Student: How does a small helical binder cover a site where greasy side chains lie among charges of both signs? The target is an HTH psq-type domain-containing protein.

Target sequence: MKQIEIAHRNSAIVKSAKEGHTIVEIAEIFSMNPRRIMSILKSARVKAKRPVHALESHLCQAIIQDLNLGLKQSDIARKYYVSRQYVSQIKFKYQSLKKQMNKPIIYM

Starting binder: SISELFNRLDNVNGIYVNYKARYERLKREGKMSKAEIREAERMLRRMLRMMDRIVEQIFEEEERQQQ

Predicted starting complex, target first:
Amino acid sequence: MKQIEIAHRNSAIVKSAKEGHTIVEIAEIFSMNPRRIMSILKSARVKAKRPVHALESHLCQAIIQDLNLGLKQSDIARKYYVSRQYVSQIKFKYQSLKKQMNKPIIYM
Amino acid sequence: SISELFNRLDNVNGIYVNYKARYERLKREGKMSKAEIREAERMLRRMLRMMDRIVEQIFEEEERQQQ
């Protein structure tokens, strides 16, 4: 891709962020790696829209990491000041997503 | 670390891109039932949400390191 074409694409990416799209949405629109989108926007000093459930996402990812490390659900609940029920719900949702991602879409 | 978060983001994105490509090919070929389409689209949305969460963690870690 020529340098002029890259500059036009990057300008369109910046415009999309200013129009209120998230990093992942922009990556989808332009068929690009989200890491590259973040780099382009950082260089342009433009911030993409933050997801509405940002705090839940952070807490959820921390719990998932501890589950993958083999920590007990009760210890995780205590560590993050949440109910054991909430930790169990996250474990179930994460395992369901992981199982679906490994399953062939049709007889694969 | 931020490096580990970016590596995790790249990994999930790779899985997503491959899954989506297979989904769109099979759908175009008429090889998917309506139920299978709904299941695949739910999976795609879940992977997009997972990437959203990783991106947010990267932002939060960058903010923490600048304080």
């Amino acid at each position: 891709m020529k340098q002029i074409e890259i500059a036009h694409r990057n300008s369109a990416i910046v415009k999309s962020a200013k129009e209120g799209h998230t990093i992942v949405e922009i990556a989808e629109i332009f068929s690009m790696n989200p890491r590259r989108i973040m780099s382009i926007l950082k260089s342009a000093r433009v911030k993409a829209k933050r997801p509405v459930h940002a705090l839940e996402s952070h807490l959820c990812q921390a719990i998932i990491q501890d589950l993958n490390l083999g920590l007990k659900q009760s210890d995780i609940a205590r560590k993050y000041y949440v109910s054991r029920q909430y930790v169990s719900q996250i474990k179930f949702k994460y395992q369901s997503l992981k199982k679906q991602m490994n399953k062939p879409i049709i007889y694969m | 670390s931020i490096s580990e978060l970016f590596n995790r983001l790249d990994n999930v994105n790779g899985i997503y891109v491959n899954y989506k490509a297979r989904y769109e090919r099979l759908k175009r070929e008429g090889k998917m039932s309506k139920a299978e389409i709904r299941e695949a689209e739910r999976m795609l949305r879940r992977m997009l949400r997972m990437m959203d969460r990783i991106v947010e963690q990267i932002f939060e870690e960058e903010e923490r390191q600048q304080q």

Tutor: It has to bury the greasy groups while leaving the charged ones a partner or access to water. Structures and outcomes here are computed, not measured, with each edit's effect inferred from how a structure predictor rates the interface. Every mutant is built on the running best and compared with it.

Student: The binder's second helix takes Arg53→Gln and Phe59→His. Arg53 grazes target Ser57, and Phe59 rests on target Ile23, Met38 and Arg50. What happens?

Tutor: The pair is predicted to be helpful and becomes the running best. Gln53 lies against target Ser57 and Gln61, while His59 keeps only Arg50. Binder Arg49 and Asp52 now reach target His53, Asp52 through a hydrogen bond. The helix may seat better, though neither edit can be credited alone.

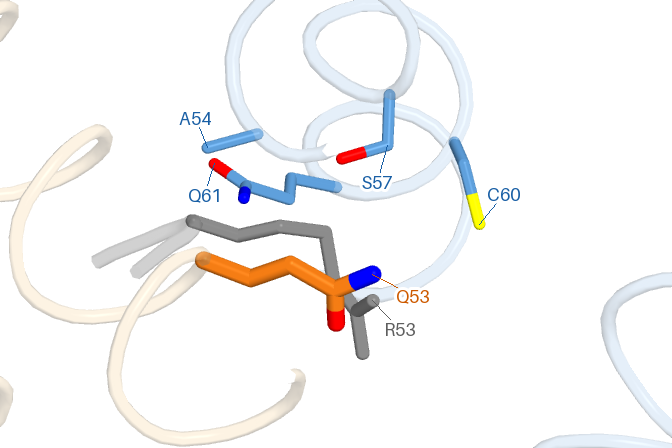
Arg53→Gln near target Ser57 and Gln61, with the old side chain gray, the new one orange and the target blue. In every panel, a dashed line is a polar contact in that particular model; a bond that most other predictions lack is treated as absent in the text.

Student: What about Asn13→Phe, Ala35→Arg and Glu60→Arg? In the first helix, Asn13 touches target Pro34. Ala35 has no partner, and Glu60 hydrogen-bonds to target His58.

Tutor: The calculation favors these, and all three carry forward. Phe13 spreads over target Met32, Asn33 and Pro34, a plausible gain in buried surface. Binder Arg35 stays free. Arg60 keeps the His58 bond but approaches the like charge of target Arg50.

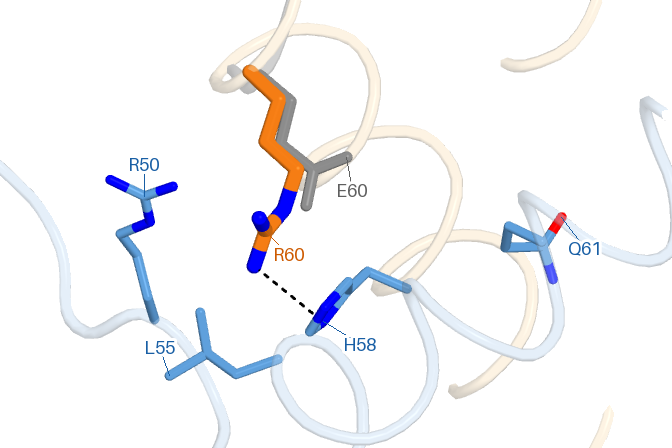
Glu60→Arg beside target Arg50 and His58.

Student: And Arg42→Ala with Met47→Leu? Arg42 has no steady contact, and Met47 just brushes target Met101.

Tutor: This mutant is more likely to bind, by the model, and becomes the running best. Ala42 stays clear of the target and Leu47 still only brushes Met101, so contacts don't explain the gain.

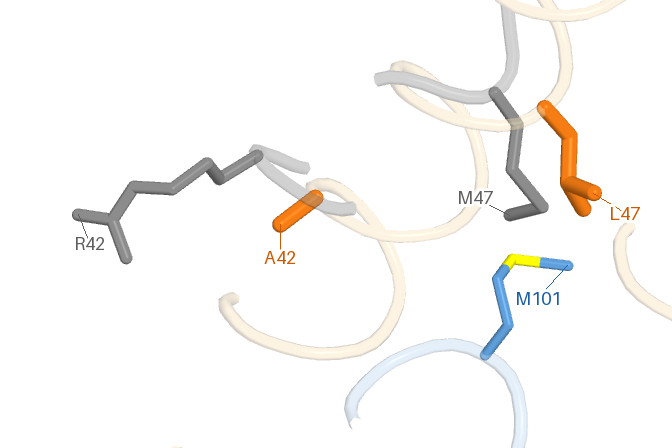
Met47→Leu and Arg42→Ala, with target Met101.

Student: Next come Ala40→Ile, away from the interface, and Arg60→Lys, where arginine leans on target His58 near Arg50.

Tutor: They are strongly disfavored by the calculation. Lys60 leaves His58, the binder shifts, and its Asp52 loses target His53. Ile40 touches no target residue, but its branching could disturb the binder's own helix.

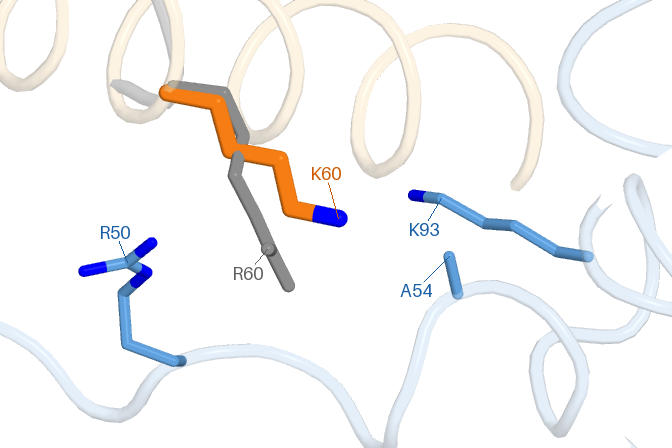
Arg60→Lys near target Arg50 and Ala54, with the old binder laid onto the new pose.

Student: How about Arg25→Met and Asp52→Lys? Arg25 is free, while Asp52 nestles against target Val24, Pro51 and His53, hydrogen-bonding to the histidine.

Tutor: The mutant is far less likely to bind, by the model, which finds no reliable placement for it. A long, positive lysine probably cannot replace a short hydrogen-bond acceptor in that niche, though Met25 may contribute.

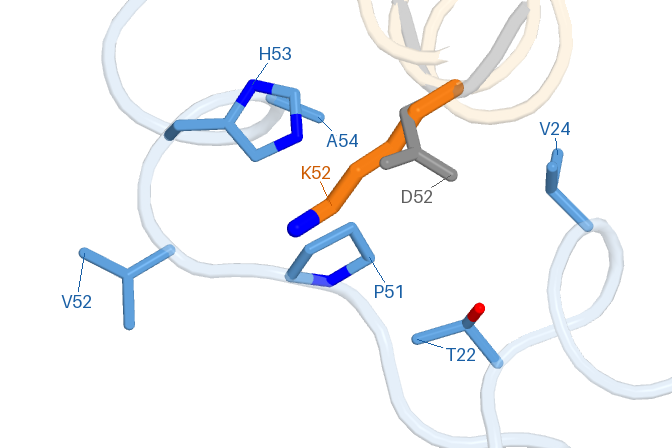
Asp52→Lys near target Val24, Pro51 and His53, with the mutant laid onto the earlier design's pose.

Student: Consider Arg22→His, Gln53→Thr and Val55→Thr. Arg22 skims target Met108, Gln53 touches target Ser57 and hydrogen-bonds to Gln61, and Val55 sits on target Ile23 and Met38.

Tutor: Together they are predicted to be very harmful. His22 gains contact with target Ile105 and Met108, but Thr53 loses Ser57 and the hydrogen bond. Thr55 keeps valine's neighbors while placing a hydroxyl against greasy side chains, which probably costs it water without compensation.

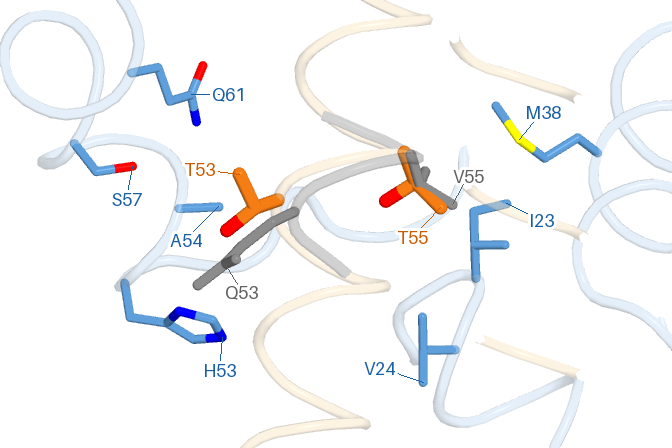
Gln53→Thr and Val55→Thr, with target Ile23, Met38, Ser57 and Gln61.

Student: What of Tyr19→Asp and Met51→Phe? Tyr19 lies on target Ile106, and Met51 on target Val24.

Tutor: The calculation weighs heavily against them. Asp19 loses its partner. Phe51 reaches target Ile23, Val24 and Pro34, but the binder moves and its Tyr16 loses a hydrogen bond to target Glu28. The rigid ring may crowd a spot that flexible methionine fits.

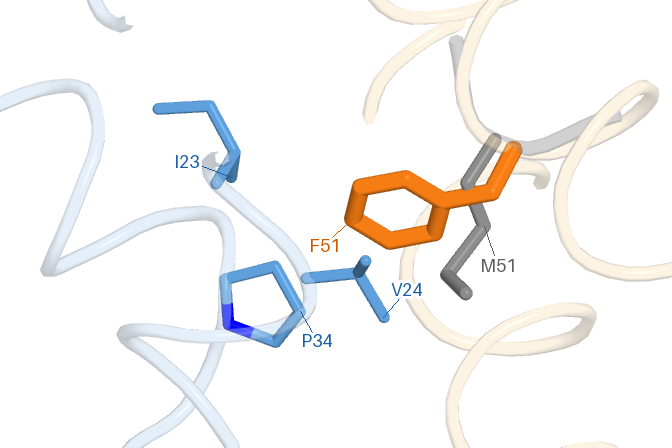
Met51→Phe among target Ile23, Val24 and Pro34, with the old binder laid onto the new pose.

Student: Now Leu9→Glu and Glu56→Phe. Leu9 covers target Pro34, while Glu56 forms a salt bridge with target Arg50 and touches Ala54 and Leu55.

Tutor: Predicted binding becomes far less likely, and no trustworthy arrangement emerges. One edit puts charge at a nonpolar contact and the other removes a charge pair, so either could be responsible.

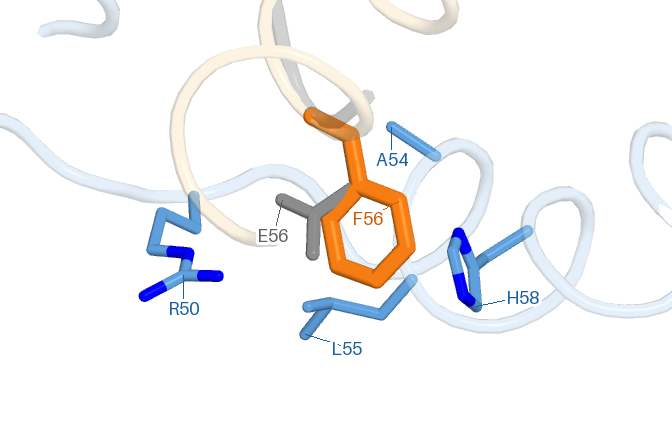
Glu56→Phe near target Arg50, Ala54 and Leu55, with the mutant laid onto the earlier design's pose.

Student: And Met43→Ala, Asp52→Asn and Glu63→Ser? Met43 touches target Ile105, Asp52 occupies its niche by target His53, and Glu63 pairs with target Arg50.

Tutor: These are predicted to be very harmful. Ala43 and Ser63 lose their partners, Asn52 keeps only target Pro51, and the binder slides. Asparagine nearly matches aspartate's shape, so charge may matter at 52, but the other losses confound that reading.

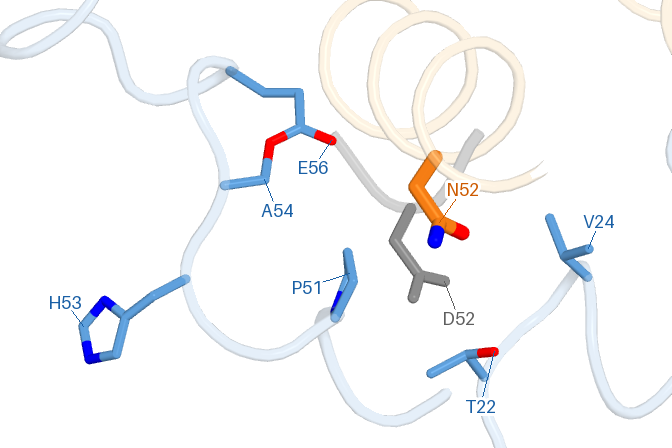
Asp52→Asn near target Val24, Pro51 and His53.

Student: What about Phe13→Gln and Arg60→Met? The ring spans target Met32, Asn33 and Pro34, and the arginine rests on target His58.

Tutor: The pair is disfavored by the calculation. Gln13 retains only Pro34. Met60 still touches His58 and removes the like charge near target Arg50, so the shrunken contact at 13 is a plausible cause.

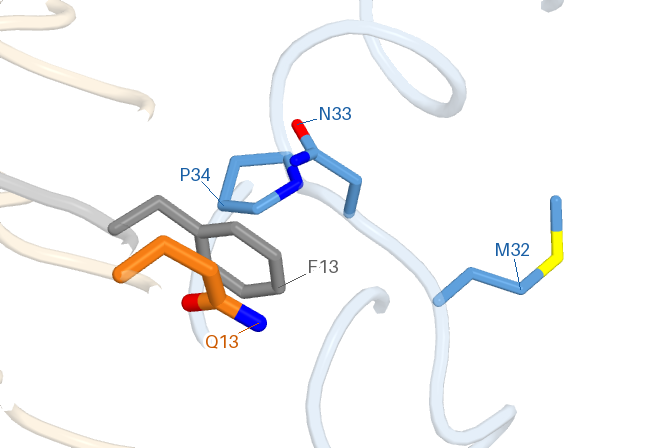
Phe13→Gln beside target Met32, Asn33 and Pro34.

Student: Suppose we take Arg22→Phe, Met43→Tyr and His59→Tyr. The old residues meet target Met108 (faintly), Ile105 and Arg50, respectively.

Tutor: By the model, binding is much less likely. Phe22 and Tyr43 find no steady partner. Tyr59 adds target Ile23 and Met38, yet the binder shifts and its Arg49 and Asp52 leave target His53. Phe59 also lacked those His53 contacts, hinting that a larger ring here tilts the helix.

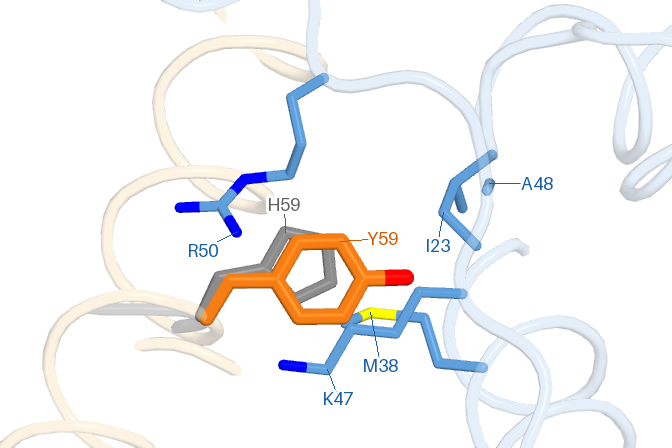
His59→Tyr among target Ile23, Met38 and Arg50, with the old binder laid onto the new pose.

Student: Phe13→Asn and Arg60→Glu restore starting residues, replacing the ring on target Met32, Asn33 and Pro34 and the arginine on target His58. How does that fare?

Tutor: It is strongly disfavored by the calculation. Asn13 holds only Pro34, while Glu60 hydrogen-bonds to His58. The earlier gain therefore probably owes something to Phe13, Arg60 or both, rather than to binder Arg35 alone.

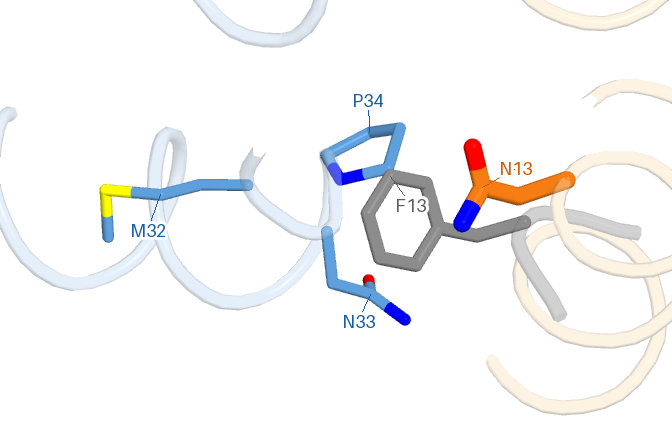
Phe13→Asn beside target Met32, Asn33 and Pro34.

Student: Then Met50→Arg, Asp52→Glu and Arg60→Lys? Met50 lies against target Met101, Asp52 bonds to target His53, and Arg60 touches target His58.

Tutor: The predicted harm is large, with no dependable pose. Glutamate keeps the charge at 52 but may be too long. However, Arg50 brings charge to a greasy contact in this mutant, and Lys60 has already appeared in a disfavored one.

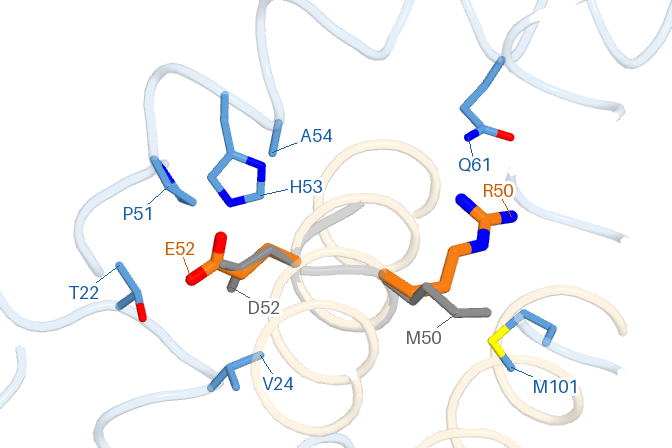
Asp52→Glu and Met50→Arg near target His53 and Met101, with the mutant laid onto the earlier design's pose.

Student: How do Glu39→Lys and Arg46→Lys do? Glu39 has no partner, and Arg46 hydrogen-bonds to target Gln100.

Tutor: They make binding less likely, by the model. Lys39 stays free, Lys46 trades the hydrogen bond for contact with target Leu97, and binder Met43 loses target Ile105. Arginine's longer, forked tip may reach Gln100 more easily.

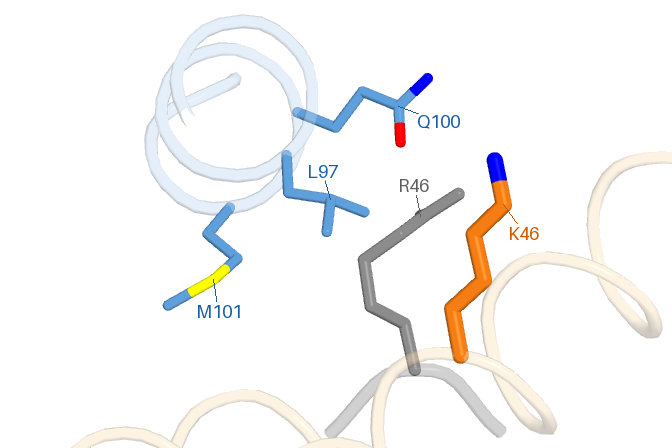
Arg46→Lys near target Leu97, Gln100 and Met101.

Student: And Phe13→Tyr with Glu36→Leu? Phe13 covers target Met32, Asn33 and Pro34, while Glu36 touches nothing on the target.

Tutor: The pair is predicted to be harmless but no advance, so the running best stands. Leu36 stays free. Tyr13 keeps the ring's contacts and adds a hydrogen bond to the Met32 backbone, which may merely replace bonds to water.

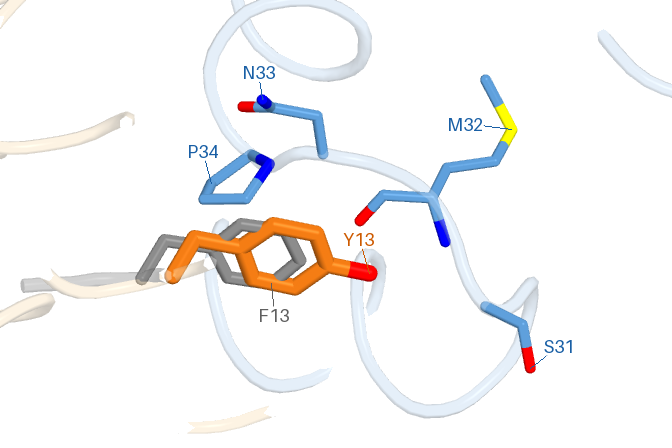
Phe13→Tyr beside target Met32, Asn33 and Pro34.

Student: What about Leu26→Met and Val55→Leu? Leu26 meets target Met108, and Val55 sits on target Ile23 and Met38.

Tutor: The calculation strongly disfavors them. Met26 loses its contact, Leu55 swaps Met38 for target Pro51, and the binder moves. Taken with the threonine mutant, this suggests that 55 needs both valine's size and its greasiness, though neither edit comes alone.

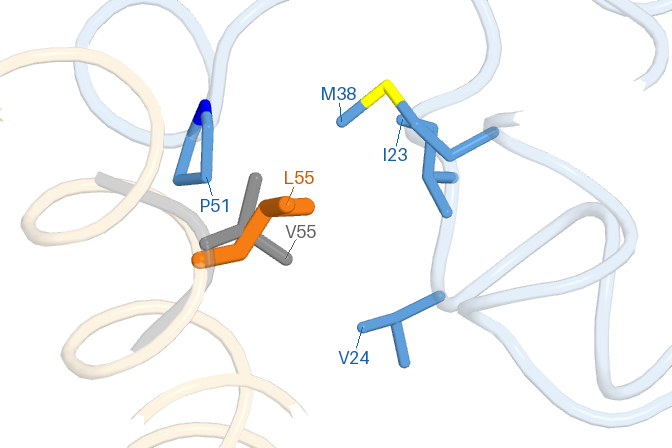
Val55→Leu among target Ile23, Met38 and Pro51, with the old binder laid onto the new pose.

Student: Take Phe13→His and Glu56→Leu. Phe13 has its patch on target Met32, Asn33 and Pro34, and binder Glu56 its salt bridge to target Arg50.

Tutor: This mutant is far less likely to bind, by the model. His13 loses Met32. Leu56 touches the target's Arg50, Pro51 and Glu56 but cannot pair charges, and binder Asp52 leaves target His53. As with phenylalanine at 56, losing the acid is a likely cost.

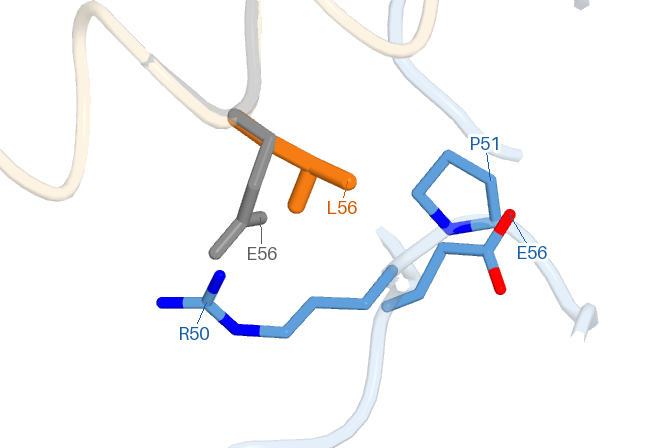
Binder Glu56→Leu near target Arg50, Pro51 and Glu56, with the old binder laid onto the new pose.

Student: And Tyr16→Arg, Arg49→Phe and Glu63→Gln? Tyr16 hydrogen-bonds to target Glu28, Arg49 does so to target His53, and Glu63 pairs with target Arg50.

Tutor: They are predicted to be very harmful, and the model cannot place the binder with confidence. Arg16 could in principle pair with Glu28, but several polar contacts are disturbed at once, so the cause stays open.

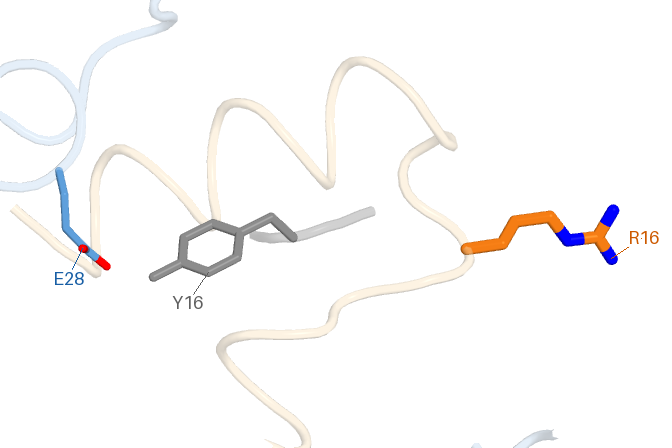
Tyr16→Arg near target Glu28, with the mutant laid onto the earlier design's pose.

Student: Which design comes out best overall?

Tutor: The one carrying Asn13→Phe, Ala35→Arg, Arg42→Ala, Met47→Leu, Arg53→Gln, Phe59→His and Glu60→Arg. Its modelled interface is confident, and it is far more likely to bind than the start, by the model.

Final binder: SISELFNRLDNVFGIYVNYKARYERLKREGKMSKREIREAEAMLRRLLRMMDQIVEQIHREEERQQQ

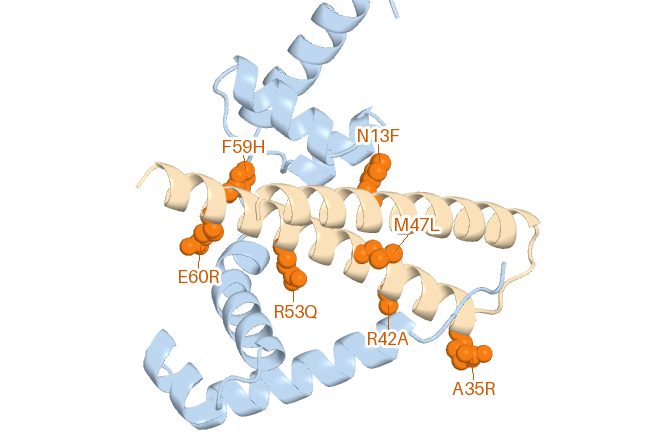
The whole final complex, with the target pale blue, the binder pale orange and side chains that differ from the start as orange spheres.

Student: So what does this target want from a binder?

Tutor: On the first helix, the predictions favor phenylalanine or tyrosine at 13 over target Met32, Asn33 and Pro34, with Leu9 alongside. Binder Tyr16 and Lys20 meet target Glu28, and binder Asp10 pairs with target Arg35.

On the second, they favor nonpolar Met51 and Val55 against target Val24, Ile23 and Met38, short acidic Asp52 at target His53, and acids at 56 and 63 facing target Arg50. Binder Arg46, Gln53, His59 and Arg60 complete the polar rim.

They disfavor smaller polar residues at 13, extra bulk at 51 or 55, a hydroxyl at 55, and replacing the acids at 52, 56 and 63. Because the edits come in groups, each preference remains an inference.